Student: How can a nanobody grip a mostly helical surface where greasy leucines lie among charged arginines and glutamates? The target is the bacterial ribonuclease VapC.

Target sequence: MTRYLLDSNELINFARGREPFAIRIRDLLESGEEVGVSPVCVAEFLSNLPPERRSRWVELLLGLTVWPLSFEDGVQAGIYRYEAARSGRPLSTPDTLIAATAHRVNAIVVTENLKDFPMPGVRVMSLAEG

Starting nanobody: QVQLQESGGGLVQAGGSLRLSCAASGRISNRYVFGWFRQAPGTEREFVAAIKWSGDLSYYADSVKGRFTISIDKAKNTVYLQMNSLKPEDTAVYYCAALDIVWGSGPYDYWGQGTQVTVSS

Co-folded model of the target and the binder:
């Protein structure tokens, strides 16, 4: 069983049924792989959607694995951000937290913005490439 | 395929308690989400509470937070709704529902027949 952590945009793609992302995420779920998110992704996901069906969106999220943030994730995210800034590659705190959680739980980050996840030891994949 | 059957509804005085049960049959995985919904006459069906089949995550409508508790007994394939401090506005037919999230967003896939809860003042 392989673990996949969706970034916020991939979560939106899944929730809205955007192909080819939705079918590829469904295939992971149906094959018995673990597909999940961090609370950072949950916050970004809900902030981008209208409130009319907020409970319905939360119900969808309940069906995914949700890996809680840890203190260790915060420490690791800070290190990622510091090192990236010193190499001229500024990274956002949300992305460094996502990466830190993925590293800790040994999950592959699923994203279409591969350049946003250059962190050492973090595995990354795109669904667009098949 | 999942089949759902609610029980435990009835008549209760305001301030009282009831526990609803939703017996599930069929193949259930940990990615299933179970929900309770309710519908009073002349209103739209509304969300009450939901729980991941693993039992580790739940979510409540604001109107029931602190009064209702959703839970699971996996050995009995049963989802519960413990309703405390009941109010007349809780009067409704209560429905159990199940969702397999593999299709992304969408309506719940399976529904029970409903059980009546009536809260008298």
């Amino acid at each position: 069983m392989t673990r996949y952590l969706l970034d916020s945009n991939e979560l939106i793609n899944f929730a809205r049924g955007r192909e080819p992302f939705a079918i590829r995420i469904r295939d992971l779920l149906e094959s018995g792989e673990e597909v999940g998110v961090s609370p950072v992704c949950v916050a970004e996901f809900l902030s981008n959607l209208p409130p009319e069906r907020r409970s319905r969106w939360v119900e969808l999220l309940l069906g995914l694995t949700v890996w809680p943030l840890s203190f260790e994730d915060g420490v690791q995210a800070g290190i990622y951000r510091y090192e990236a800034a010193r190499s001229g590659r500024p990274l956002s705190t949300p992305d460094t937290l996502i990466a830190a959680t993925a590293h800790r739980v040994n999950a592959i980050v699923v994203t279409e913005n591969l350049k946003d996840f250059p962190m050492p030891g973090v595995r990354v994949m795109s669904l667009a490439e098949g | 395929q999942v089949q759902l059957q609610e029980s435990g509804g009835g008549l209760v005085q305001a301030g009282g308690s009831l526990r609803l049960s939703c017996a599930a049959s069929g193949r259930i995985s940990n990615r299933y989400v179970f929900g309770w919904f309710r519908q009073a006459p002349g209103t739209e069906r509304e969300f009450v509470a939901a729980i991941k089949w693993s039992g580790d995550l739940s979510y409540y409508a604001d109107s029931v937070k602190g009064r209702f508790t959703i839970s699971i007994d996996k050995a009995k394939n049963t989802v519960y709704l413990q309703m405390n401090s009941l109010k007349p506005e809780d009067t409704a037919v209560y429905y159990c529902a199940a969702l397999d999230i593999v299709w992304g967003s969408g309506p719940y896939d399976y529904w029970g027949q409903g059980t009546q809860v009536t809260v008298s003042s």

Tutor: It has to cover the nonpolar patches while accommodating the charges. All structures and binding effects here come from prediction, not laboratory measurement. Numbering runs sequentially along each chain, with no antibody scheme. Every edit is in the binder, and each variant is compared with the reference, the best design so far.

Student: Is predicted binding impaired by S105→G + G106→D in CDR3?

Tutor: Not at all; it's enhanced, and this becomes the reference. Position 105 gives up its hydrogen bond to target A15 and its contact with W57. Position 106 trades a backbone hydrogen bond to target R56 for salt bridges with R53 and R56. Charge pairing plausibly helps, though the edits aren't separated.

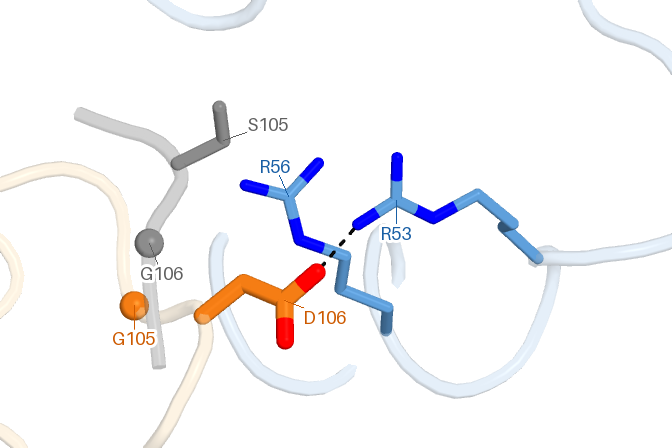
S105→G + G106→D near target R53 and R56, with the old binder laid onto the new pose, old side chains gray, new ones orange and target residues blue. Here and below, any dashes link polar atoms that lie close in one sampled model; only those that persist from model to model count as bonds in the text.

Student: Is D106→N a predicted gain, a loss, or neutral?

Tutor: A loss. Both salt bridges disappear, leaving a backbone hydrogen bond to target R56. Asparagine is about the same size but uncharged, so the negative charge appears to matter.

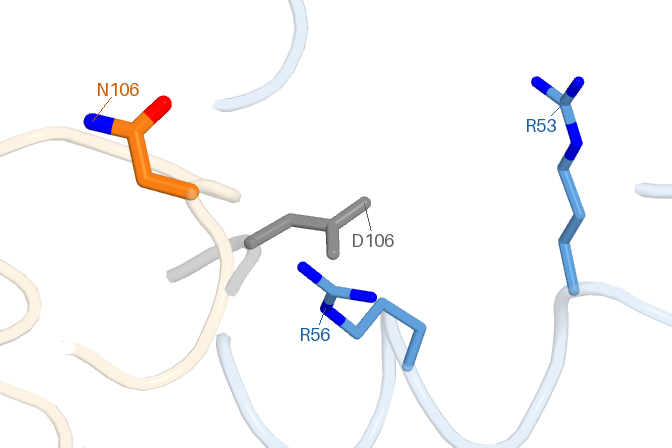
D106→N beside target R53 and R56.

Student: What consequence does L57→F + Y59→I in CDR2 have?

Tutor: Predicted binding becomes weaker. F57 keeps target L62 but loses V66. Y59 lay against target S55 and V58, whereas I59 meets V58, E59 and L62. Binder D106 also loses its salt bridge to R56. Both replacements are hydrophobic, so greasiness alone seems insufficient.

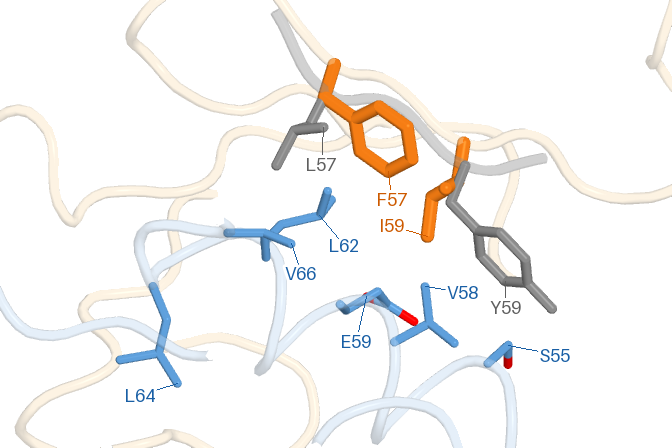
L57→F + Y59→I with target S55, V58, E59, L62 and V66.

Student: Does L99→I + D106→Y in CDR3 impair binding?

Tutor: Yes, the prediction is weaker. Position 99 loses its faint contact with target E59, and Y106 only grazes R56. Losing the salt bridges is a likely cause, as with asparagine.

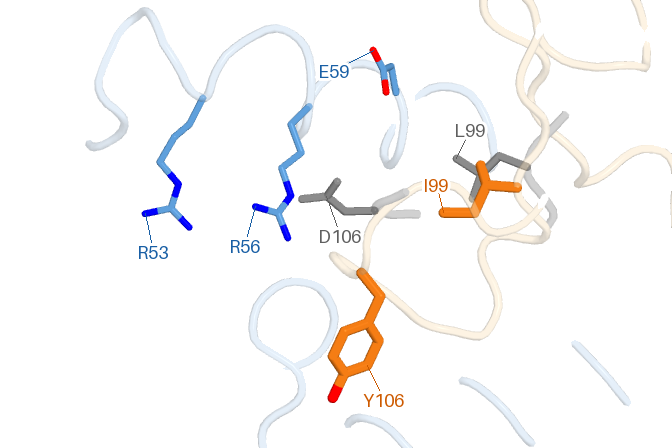
L99→I + D106→Y with target R53, R56 and E59.

Student: How would you label A50→V + Y59→I in CDR2?

Tutor: A large predicted loss, with no reliable binding arrangement. A50 sat at the fringe of target E59 and L62. Valine might crowd that space while the tyrosine's contacts are removed, but there are no new contacts to check.

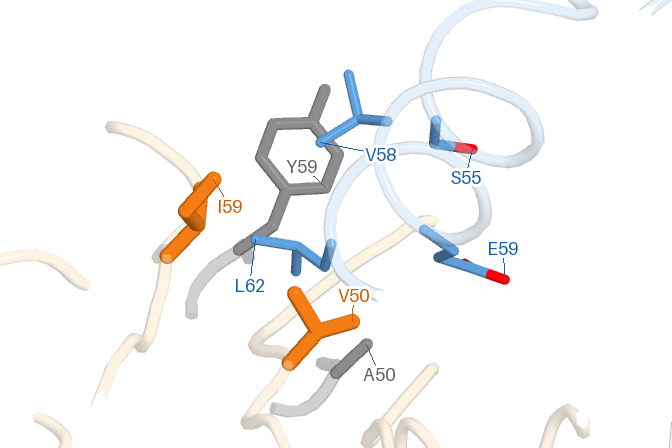
A50→V + Y59→I with target S55, V58, E59 and L62.

Student: What follows from R31→L in CDR1 together with K52→F in CDR2?

Tutor: Predicted binding becomes much weaker, and the nanobody's placement is uncertain. R31 hydrogen-bonded to the backbone of target L29; K52 did so to L64 while resting on L62. Neither new side chain can donate such a bond, which may contribute.

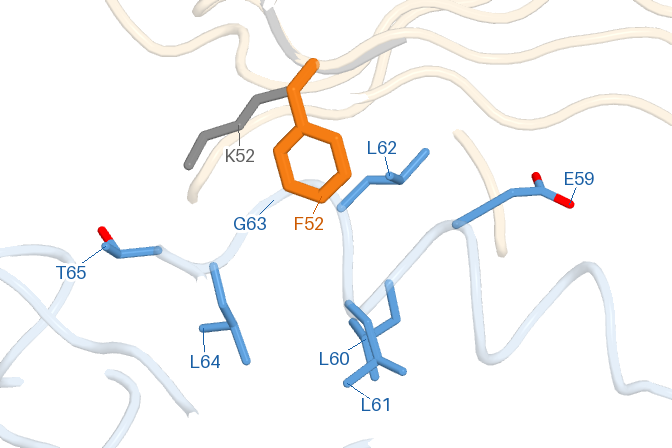
K52→F near target L62, G63 and L64, with the variant laid onto the earlier design's pose.

Student: Is binding harmed by V102→I + D106→L in CDR3?

Tutor: Yes, it's predicted to suffer. I102 still touches target R26 and E30, but loses valine's contact with L29 and backbone hydrogen bond to R26. L106 scarcely reaches R56 and cannot form salt bridges. Either edit could be responsible.

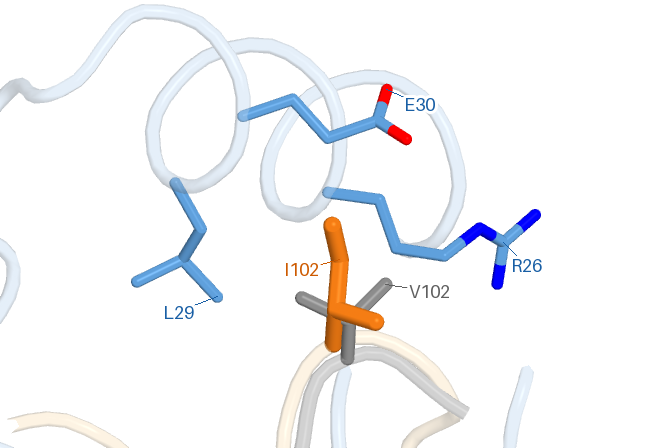
V102→I with target R26, L29 and E30.

Student: Gain, loss, or neutral for I51→L in CDR2 plus D109→Y in CDR3?

Tutor: A predicted gain, so both are carried forward. Position 51 only brushes target L62, before and after. D109 had no lasting contact, but Y109 hydrogen-bonds to target E59, and binder L99 now rests against that glutamate. Replacing a like charge with a donor plausibly helps, even though D106 loses its bridge to R53.

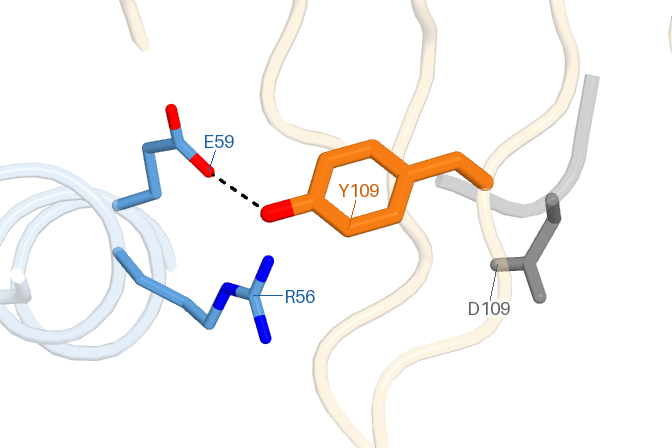
D109→Y with target R56 and E59.

Student: What does Y59→E do?

Tutor: Predicted binding becomes far weaker, with no dependable pose. The tyrosine covered target V58. Glutamate probably makes a poor cover for that nonpolar side chain, and target E59 nearby may repel it.

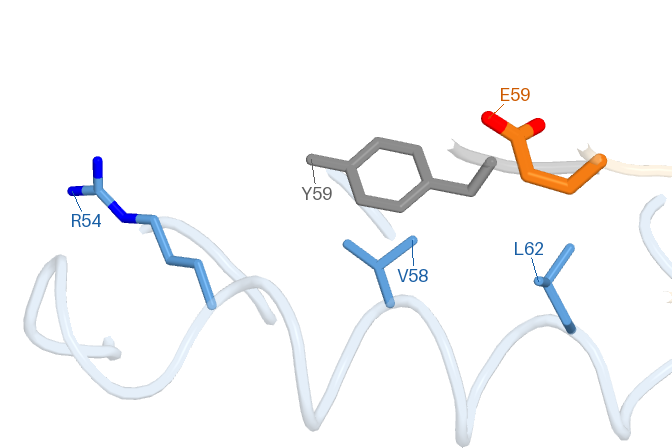
Y59→E with target R54, V58 and L62.

Student: Is binding impaired by V33→S in CDR1 plus I101→L in CDR3?

Tutor: Yes, severely in the prediction, which finds no convincing pose. V33 rested on target L62, and I101 nestled among F14, L29, L60 and G63. Serine offers less nonpolar surface and leucine branches differently, so either could disturb the fit.

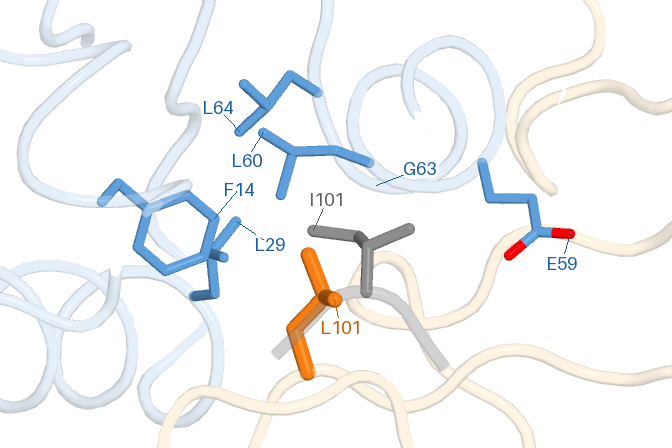
I101→L with target F14, L29, L60 and G63.

Student: Which label fits K52→N?

Tutor: Predicted gain; it joins the reference. Asparagine stays against target L62 without lysine's hydrogen bond to L64. Elsewhere, binder Y109 settles against target E59, while binder L57 leaves L62. A short, neutral side chain may sit more comfortably here, though the contacts don't clearly explain it.

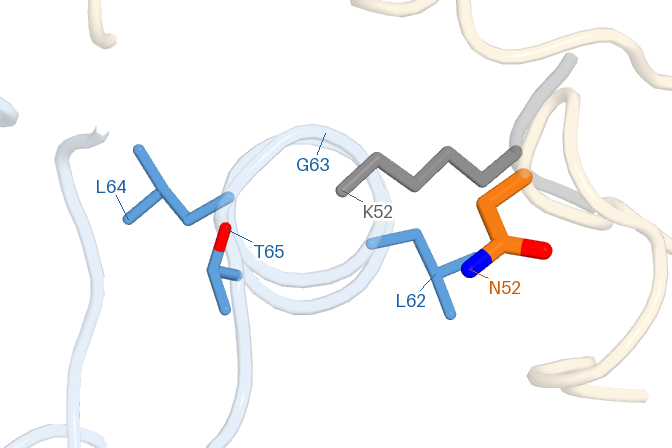
K52→N with target L62, G63, L64 and T65.

Student: What is the consequence of I101→R?

Tutor: Binding is expected to become much weaker. Arginine touches target G63 and hydrogen-bonds to its backbone, but abandons isoleucine's contacts with L29, L60 and L64. Binder W103 also leaves target R26. The new bond apparently cannot repay the lost hydrophobic packing.

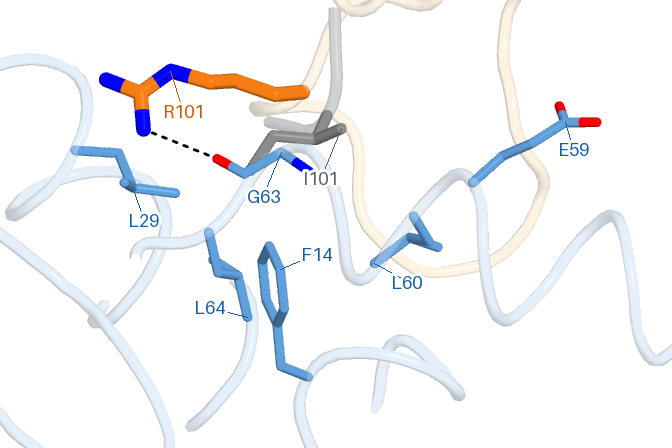
I101→R with target L29, L60, G63 and L64.

Student: Does L51→A + Y59→L weaken binding?

Tutor: Yes, greatly, by prediction. Position 51 remains marginal to target L62. Binder L59 keeps target V58 but loses S55, as does framework residue F47. This fits a preference for tyrosine's broad ring, though A51 may share the blame.

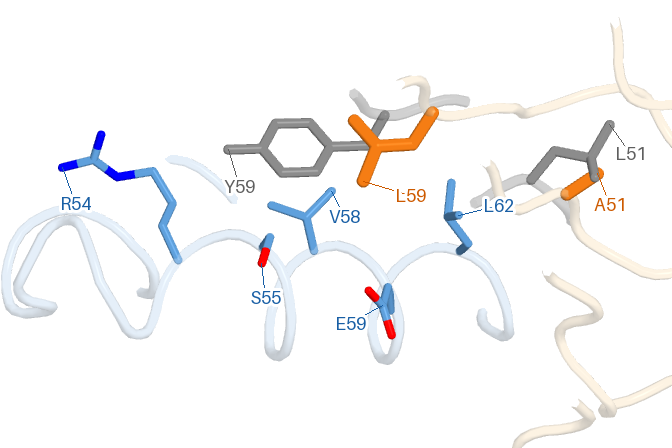
L51→A + Y59→L with target S55, V58, E59 and L62.

Student: How would you classify L51→I + I101→V?

Tutor: About neutral in the prediction, so the reference stays. Position 51 still just skims target L62. V101 holds L60 and G63 but loses L29 and L64, while binder R31 picks up target L29 and V102 picks up E30. Those contacts may compensate for the smaller side chain.

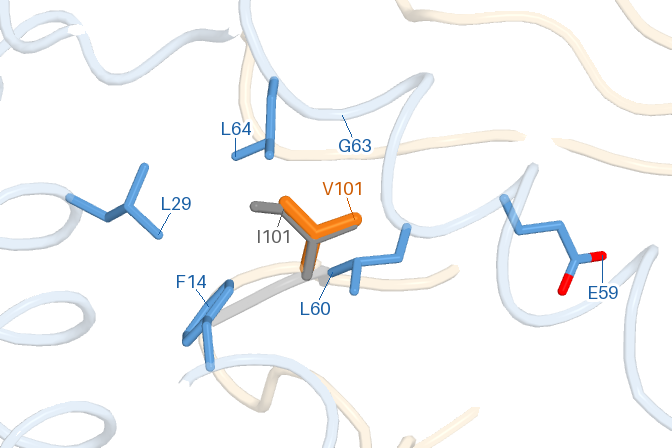
I101→V with target L29, L60, G63 and L64.

Student: What effect does S29→Y in CDR1 plus L51→H have?

Tutor: Predicted binding becomes stronger, and both edits are kept. Neither residue at binder position 29 makes a persistent contact, and H51 hardly meets target L62, just like leucine. However, binder N52 gains a hydrogen bond to the backbone of L62, and L57 returns to that residue. Any benefit seems indirect and can't be assigned to either edit.

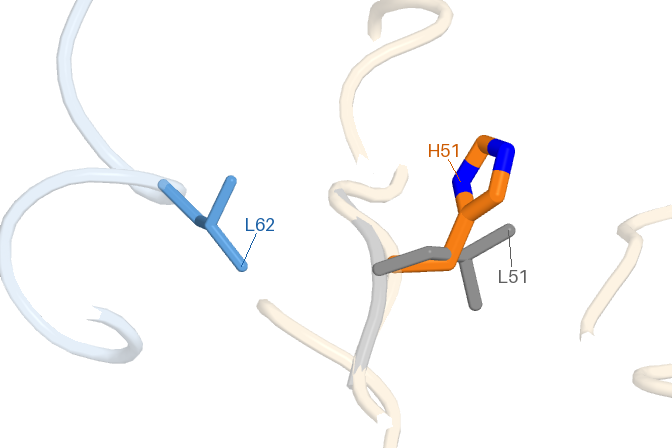
L51→H beside target L62.

Student: Which design is best overall?

Tutor: That one. It has a confidently modelled interface and is predicted to bind far better than the start, carrying S29→Y + I51→H + K52→N + S105→G + G106→D + D109→Y.

Its sequence: QVQLQESGGGLVQAGGSLRLSCAASGRIYNRYVFGWFRQAPGTEREFVAAHNWSGDLSYYADSVKGRFTISIDKAKNTVYLQMNSLKPEDTAVYYCAALDIVWGGDPYYYWGQGTQVTVSS

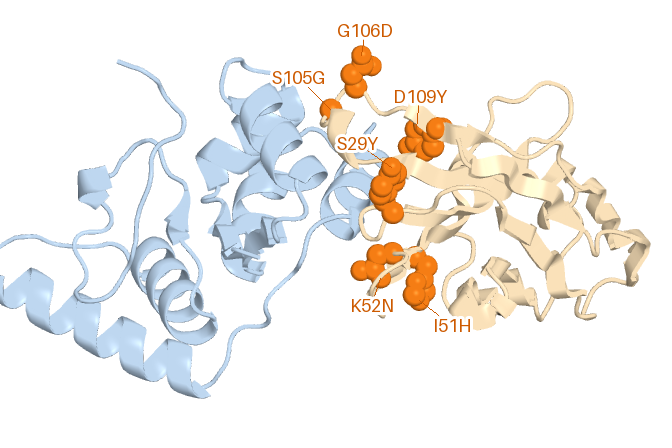
The whole final complex, with the target pale blue, the binder pale orange and side chains that differ from the start as orange spheres.

Student: So what does this target want from a binder?

Tutor: The predictions favor nonpolar cover for its leucines. Binder I101 fits among target L29, L60, G63 and L64, with valine apparently tolerated, while V102 and W103 lie against R26. Binder V33, L57 and the small polar N52 surround target L62. Tyrosine is favored at binder position 59, over target S55 and V58, with F47 alongside.

For the charged residues, they favor a hydrogen-bonding aromatic at binder position 109, facing target E59. Near target R56 they favor G105, which bonds through its backbone, and aspartate at 106, although its salt bridges are absent from the final model.

Avoid arginine at binder position 101, glutamate at 59 and removing the charge at 106. Aliphatic replacements for Y59 also fare poorly in the predictions, though each comes with a second edit.